Scientist: The target is an NfeD-like C-terminal domain-containing protein from an Acidobacteriota bacterium: MTTTKEIVPLHGTLRGEGRQRTCSVQATRSSMYEDESTVPVATAYSRCDIVDGDDFPEGDYELEFDGKKVLLTKKGGRYLIRE

The starting binder is a nanobody: QVQLVESGGGLVQPGGSLRLSCAASGSISLRSQTGWYRQAPGKQRELVAHIDFLGSTNYADSVKGRFTISRDNAKNTVYLQMNSLKPEDTAVYYCNEVRFRNFDEDSDDFTLTESWGQGTQVTVSS

A model of the two together, with the target as the first chain:
């Protein structure tokens, strides 16, 4: 099994901790391959980084784009995907 | 625990079309992917297509241009539109969900969990 990662850039509205702002987002798409395959056996998003979100306080956030919502927690200076 | 229910299989002549449905009872996640696999008698199960939360798709070479995977978020349902069907497409088609999990918040390591449907038969015969 080989894993590759690529950055999928997008823009979304980040809401939380009394703030709301359109942000630049980098979603990391992880793809898993069996040996020598050119078609991944699994693809999903492993990280969601808010590029211009360093000034937001620690806490819980909702990221909205294209009618979709992703729940995030800022902890230790990073945005983590909540389940 | 996600329950997956397939429907839409049947008997069709070569050149015909079918649409398979996979209805899910679980949550939609950025860390999950839904896909279709198929298994013909005497053959190994093979990937047909998958789609992730952001709509990125992949197809097996044998179905590219003939099959289209799509998602209806309002119905929590993934579809496989199968056009220009051939006898070699005859198989039991399975829906699955793969979820990437990260158990260490400071690590990029992932484990996978999989859920499978019961399968639906597609037969392409004149």
């Amino acid at each position: 099994m080989t894993t590759t990662k690529e950055i999928v850039p997008l823009h979304g509205t980040l809401r939380g901790e009394g703030r709301q702002r359109t942000c630049s987002v980098q979603a990391t798409r992880s793809s898993m391959y069996e040996d020598e395959s050119t078609v991944p056996v699994a693809t999903a998003y492993s990280r969601c980084d808010i590029v211009d979100g360093d000034d937001f306080p620690e806490g819980d956030y909702e990221l909205e784009f294209d009618g979709k919502k992703v729940l995030l927690t800022k902890k230790g200076g990073r945005y983590l995907i909540r389940e | 625990q996600v329950q997956l229910v397939e429907s839409g299989g049947g008997l069709v002549q070569p050149g015909g079309s079918l649409r398979l449905s996979c209805a899910a009872s679980g949550s939609i996640s950025l860390r999950s992917q839904t896909g279709w696999y198929r298994q013909a008698p005497g053959k190994q199960r093979e990937l047909v297509a998958h789609i992730d939360f952001l709509g990125s798709t992949n197809y097996a070479d044998s179905v590219k241009g003939r099959f289209t995977i799509s998602r209806d978020n309002a119905k929590n349902t993934v579809y496989l539109q199968m056009n220009s069907l051939k006898p070699e497409d005859t198989a039991v088609y399975y829906c699955n969900e793969v979820r990437f999990r990260n158990f260490d918040e400071d690590s990029d390591d992932f484990t996978l969990t999989e859920s499978w449907g019961q399968g639906t038969q597609v037969t392409v015969s004149s």

Where do they meet?

Colleague: Mostly on the target's strands. Numbering each chain sequentially, rather than by an antibody scheme, the binder's Leu30 in CDR1 pairs its backbone with target Tyr45. CDR2 lies against target Tyr45, Phe65 and Val70, while CDR3 reaches target Met32, Lys5 and Arg78. All structures and outcomes here are computed, not measured. Each design is compared with the reference, the best so far.

Scientist: How would binding shift if the binder took on Ser56→Tyr/Thr113→Pro?

Colleague: It would probably strengthen, so this becomes the reference. In CDR2, Ser56 touches target Arg29, and the larger tyrosine also covers Thr43. Position 113 makes no lasting contact either way, but proline could influence CDR3, whose packing rearranges, so neither substitution gets sole credit.

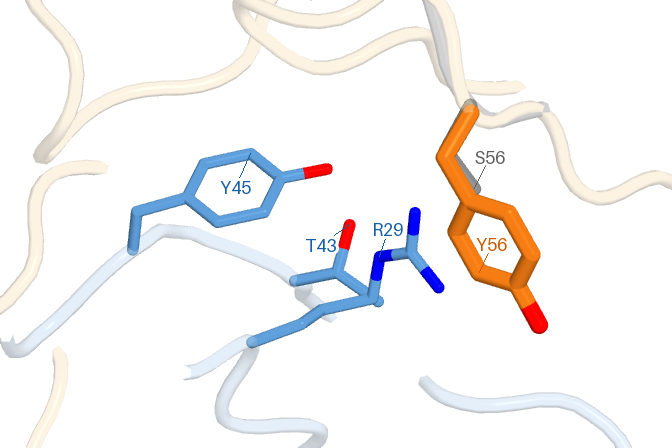
Ser56→Tyr beside target Arg29, Thr43 and Tyr45, with the old side chain gray, the new one orange and target residues blue. In every panel, a dashed line is a polar contact in that particular model; the text goes by what most predictions agree on, which may be fewer bonds.

Scientist: Is Arg31→Leu/Phe100→Met an upgrade?

Colleague: No, a large predicted downgrade. Leu31 in CDR1 keeps target Ile81 and adds Cys48, but gives up arginine's hydrogen bond to the Ile81 backbone and its contact with Glu83. In CDR3, Met100 trades target Ser30 for Ala44 and Tyr45. The lost polar contacts may outweigh the new packing.

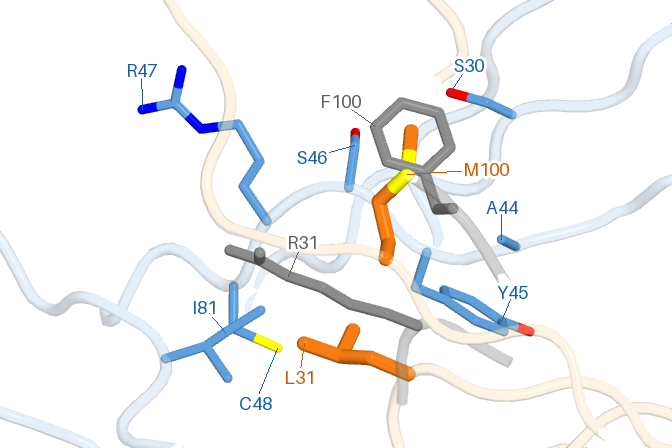
Arg31→Leu/Phe100→Met near target Ala44, Tyr45, Cys48 and Ile81.

Scientist: Does the Ser29→Thr/Leu54→Phe variant enhance binding?

Colleague: No, it is predicted to reduce binding sharply. Thr29 sits closer against target Glu83, and Phe54 adds Ala27 to leucine's contacts with target Leu10, Tyr45 and Phe65. However, binder Asp52 and Tyr56 both lose target Thr43, perhaps because the bulkier ring displaces CDR2.

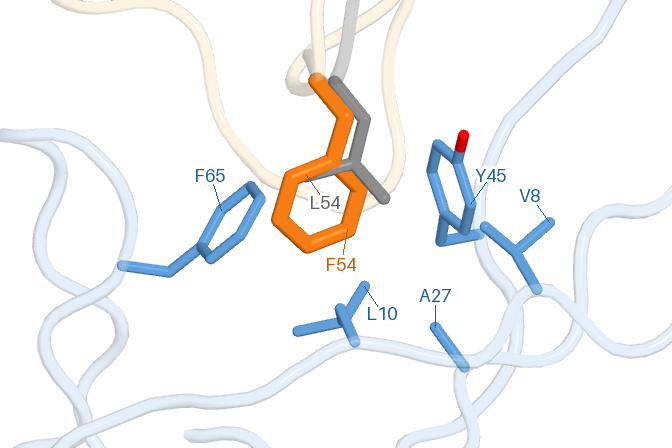
Leu54→Phe among target Leu10, Ala27, Tyr45 and Phe65.

Scientist: Does Leu30→Phe/Phe103→Tyr help or hurt?

Colleague: It helps in the predictions, and both substitutions join the reference. Phe30 keeps the backbone pairing and the packing on target Tyr45, Val70 and Ile81, and also reaches Cys48. The ring plausibly fills this hydrophobic patch better, though it is not tested alone. Position 103 in CDR3 has no stable contact before or after.

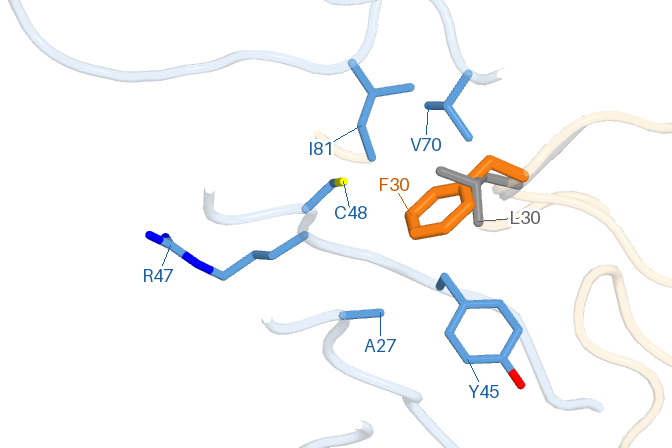
Leu30→Phe against target Tyr45, Cys48, Val70 and Ile81.

Scientist: What would Ser32→Thr/Phe100→Ser do to binding?

Colleague: It would likely weaken it. Thr32 loses serine's faint contact with target Ala44. Ser100 touches Ala44 but leaves target Ser30 and Ser46, and binder Phe30 loses its backbone pairing. Serine may be too small to support this region.

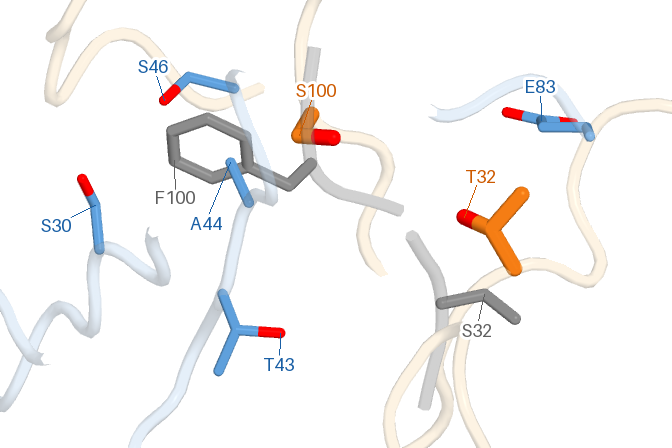
Ser32→Thr/Phe100→Ser near target Ser30, Ala44 and Ser46.

Scientist: Would Phe30→Ser/Gln33→Met be an upgrade?

Colleague: No, a steep predicted downgrade, with no reliable binding pose. Serine removes the ring from the hydrophobic patch, and methionine's side chain cannot replace Gln33's hydrogen bonds to the backbone of target Val41 and Thr43. Either loss could unseat CDR1.

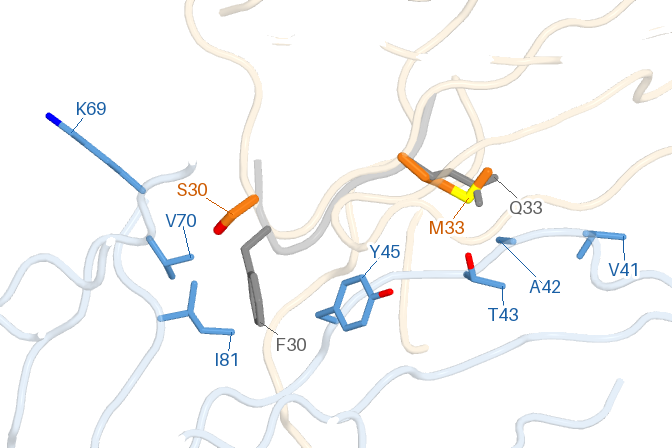
Phe30→Ser/Gln33→Met laid onto the reference pose, near target Val41, Thr43, Tyr45 and Val70.

Scientist: Does Phe30→Leu/Phe53→Tyr improve binding?

Colleague: No, computed binding falls. Leu30 gives up target Cys48. In CDR2, Phe53 lies against target Tyr45, Phe65, Lys68 and Val70, whereas tyrosine keeps only Lys68. Its hydroxyl may suit that largely nonpolar spot poorly.

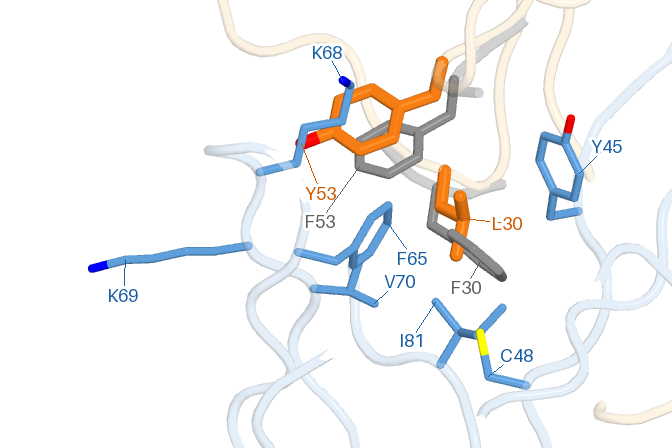
Phe30→Leu/Phe53→Tyr beside target Tyr45, Cys48, Phe65, Lys68 and Val70.

Scientist: Help or hurt: Phe53→Ile/Leu54→Gly?

Colleague: It is predicted to hurt badly, and the binder cannot be placed with confidence. Both original residues cover target Tyr45 and Phe65. Removing the ring and the neighboring side chain probably strips CDR2 of its hydrophobic hold.

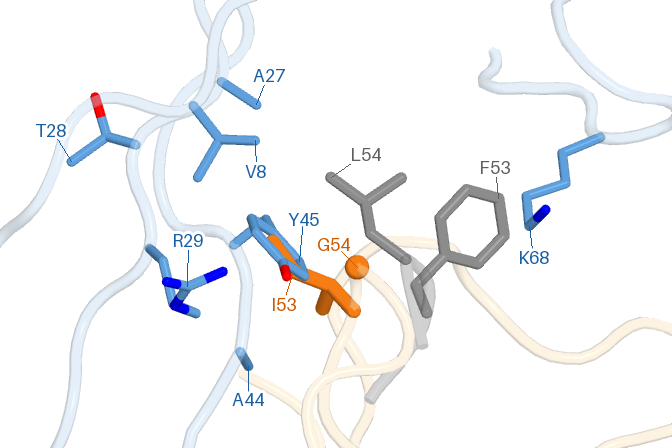
Phe53→Ile/Leu54→Gly laid onto the reference pose, near target Ala27, Tyr45 and Lys68.

Scientist: How would binding respond to Phe100→Leu?

Colleague: It would probably strengthen, and this is the new reference. Leucine keeps phenylalanine's contacts with target Ser30 and Ser46 and adds Ala44 and Tyr45, while binder Ser29 gains a hydrogen bond to target Glu83. A compact, branched side chain seems to fit this strand better than the ring.

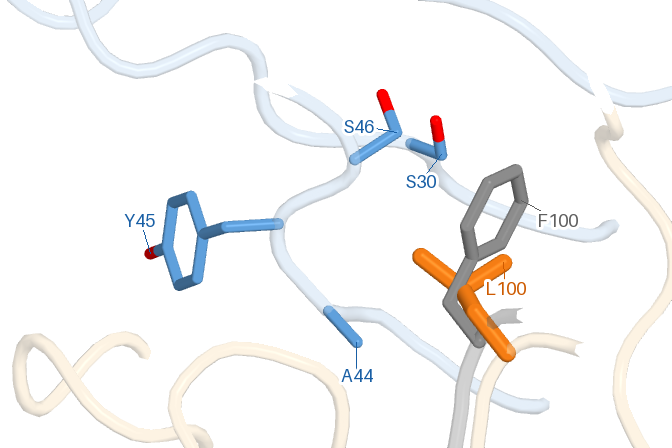
Phe100→Leu against target Ser30, Ala44, Tyr45 and Ser46.

Scientist: Is Arg31→Ile a step up?

Colleague: No, a big step down in predicted binding. Arg31 now forms a salt bridge with target Glu83, hydrogen-bonds to the Ser46 backbone and rests on Ile81. Isoleucine keeps only Ile81, and binder Ser29 loses Glu83 too. This substitution comes alone, so it shows that arginine matters, probably for the polar contacts that leucine also lacks.

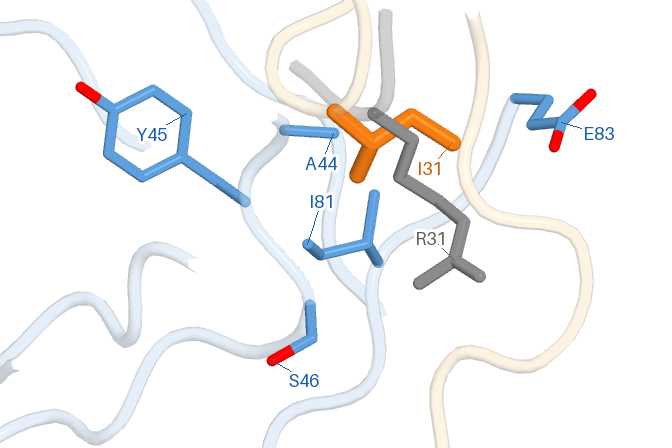
Arg31→Ile near target Ser46, Ile81 and Glu83.

Scientist: Does the Ser32→Tyr/Arg99→Asn variant bind more tightly?

Colleague: No, much more weakly in the model. Asn99 loses the salt bridge from CDR3 to target Glu83, and Tyr32 finds no lasting contact where serine grazes target Thr43 and Ala44. The binder shifts, and its Phe30 leaves target Tyr45. Lost charge or added bulk could be responsible.

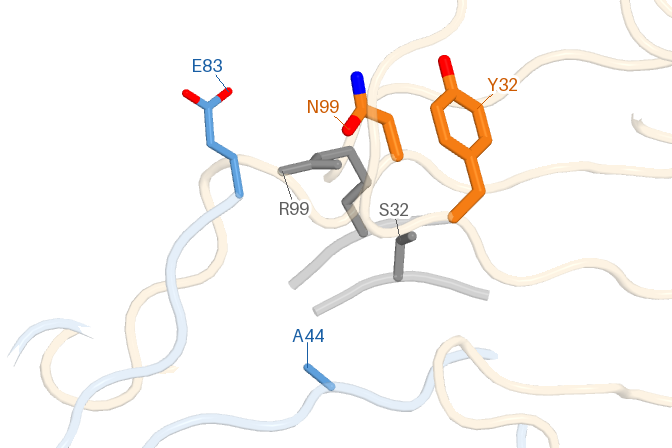
Ser32→Tyr/Arg99→Asn near target Ala44 and Glu83.

Scientist: Does Ser29→His/Phe30→Lys help or hurt?

Colleague: It hurts predicted binding greatly. His29 loses the hydrogen bond to target Glu83. Lys30 abandons the hydrophobic patch and the backbone pairing for Glu83, and the pose moves. Burying a charge where the ring sits is probably too costly.

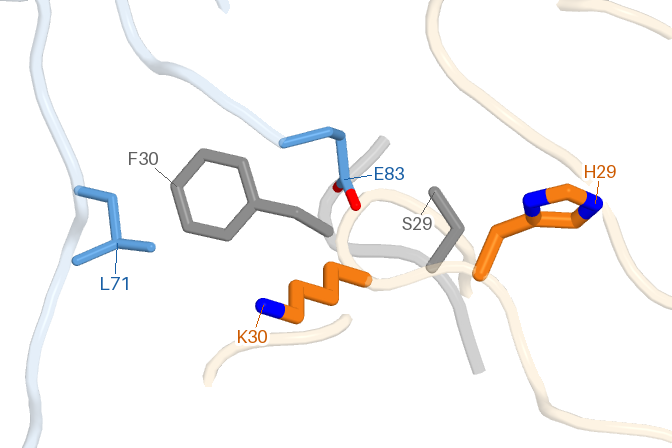
Ser29→His/Phe30→Lys near target Leu71 and Glu83, with the old binder laid onto the new pose.

Scientist: How would binding change with Ser32→Leu/Asp52→Lys?

Colleague: It would likely weaken a great deal, and no dependable pose emerges. Asp52 hydrogen-bonds to target Thr43 and Tyr45, a role that long, positive lysine is unlikely to fill. Leu32 also adds bulk where serine only brushes the target.

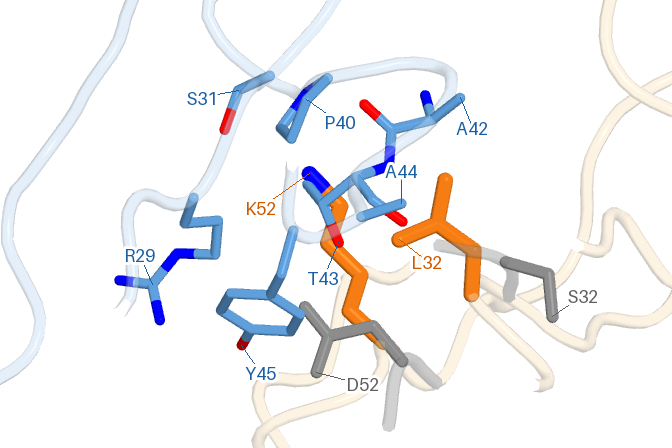
Ser32→Leu/Asp52→Lys laid onto the reference pose, near target Thr43, Ala44 and Tyr45.

Scientist: Is Phe53→Met/Val98→Phe an upgrade?

Colleague: No, a major predicted downgrade. Met53 loses target Val70 and only skims Tyr45 and Lys68. In CDR3, Phe98 packs against target Met32 and Ala42, where valine hardly reaches Ala42. That gain apparently cannot replace the ring at 53, though the new bulk may carry its own cost.

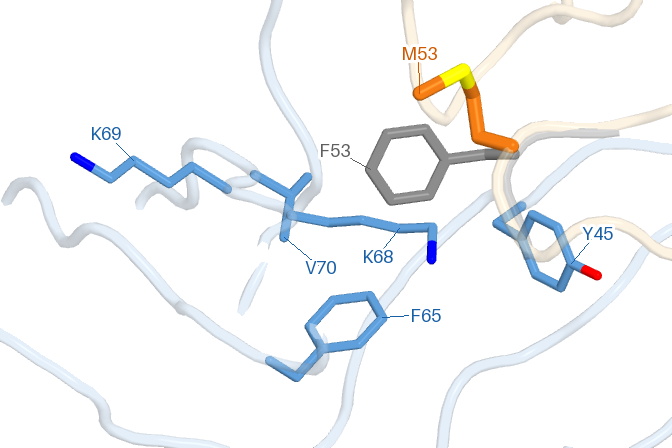
Phe53→Met beside target Tyr45, Lys68 and Val70.

Scientist: Does the Asn102→Lys variant enhance binding?

Colleague: No, predicted binding is about the same, so the reference stays. This CDR3 residue goes from grazing target Glu83 to resting against it, but forms no salt bridge. Binder Arg31 and Arg99 may already satisfy that charge.

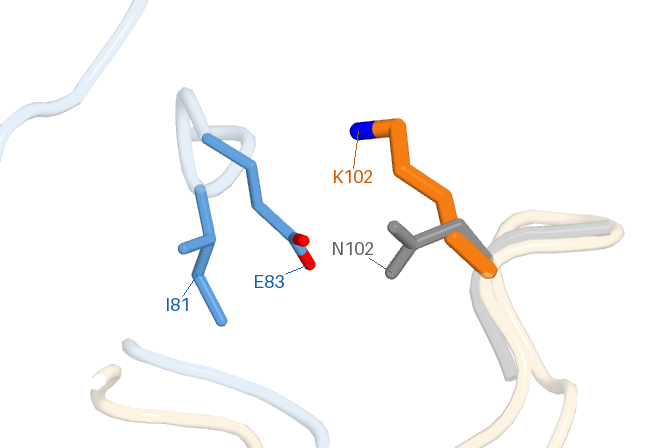
Asn102→Lys near target Ile81 and Glu83.

Scientist: Would Leu54→Tyr/Tyr59→Leu help or hurt?

Colleague: It is expected to hurt severely, leaving no trustworthy pose. Leu54 nestles among target Leu10, Tyr45 and Phe65, where tyrosine, like phenylalanine, may be too large. Tyr59 only brushes target Val39, though replacing it could disturb the binder itself.

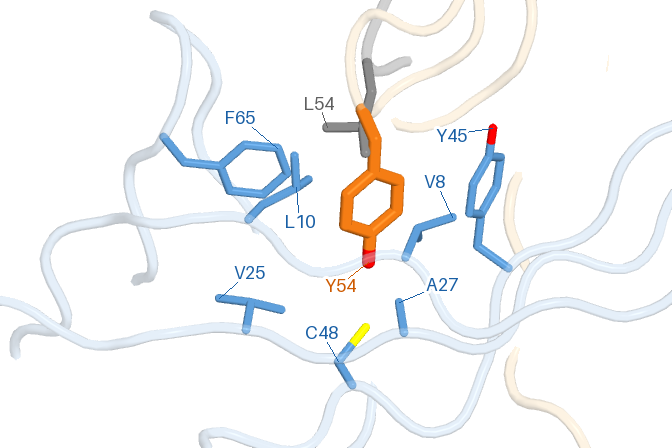
Leu54→Tyr among target Leu10, Tyr45 and Phe65.

Scientist: How would binding shift with Phe30→Ser/Phe53→Met?

Colleague: It would probably weaken sharply. Ser30 leaves the hydrophobic patch and backbone pairing, merely grazing target Glu83, while Met53 keeps only target Tyr45. The binder moves, and its His50 loses a hydrogen bond to the target's Pro40 backbone. The two rings seem to hold it in position.

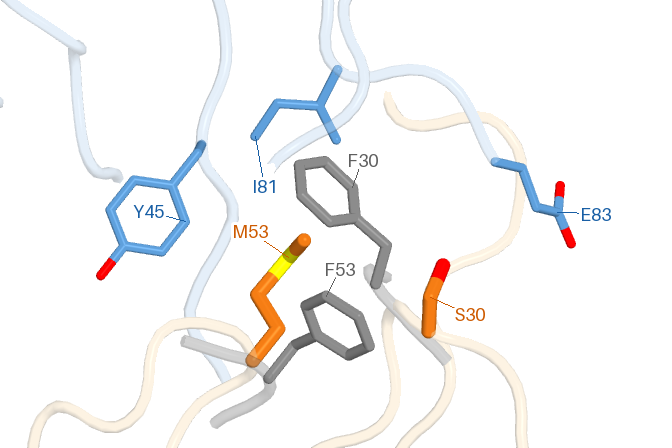
Phe30→Ser/Phe53→Met near target Tyr45, Ile81 and Glu83, with the old binder laid onto the new pose.

Scientist: Which design is best overall?

Colleague: The one carrying Leu30→Phe/Ser56→Tyr/Phe100→Leu/Phe103→Tyr/Thr113→Pro. It is predicted to bind far better than the start, with a confidently modelled interface: QVQLVESGGGLVQPGGSLRLSCAASGSISFRSQTGWYRQAPGKQRELVAHIDFLGYTNYADSVKGRFTISRDNAKNTVYLQMNSLKPEDTAVYYCNEVRLRNYDEDSDDFTLPESWGQGTQVTVSS

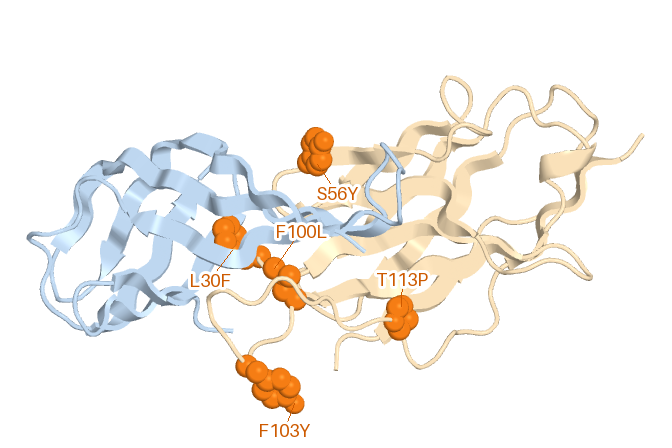
The final complex, with the target pale blue, the binder pale orange and side chains that differ from the start as orange spheres.

Scientist: So what does this target want from a binder?

Colleague: The predictions favor hydrophobic side chains fitted around target Tyr45: phenylalanine at binder positions 30 and 53, and leucine at 54 and 100. Tyrosine at 56 extends the packing to target Thr43. Around that core, they favor keeping binder Gln33, His50 and Asp52 for hydrogen bonds, and Ser29, Arg31 and Arg99 for target Glu83.

They disfavor small or charged residues at binder position 30, replacing the ring at 53, aromatics or glycine at 54, anything larger than serine at 32, and trading Arg31 for a hydrophobic residue. Only the preferences for Leu100 and Arg31 rest on single substitutions; the others are inferred from paired changes and modelled contacts.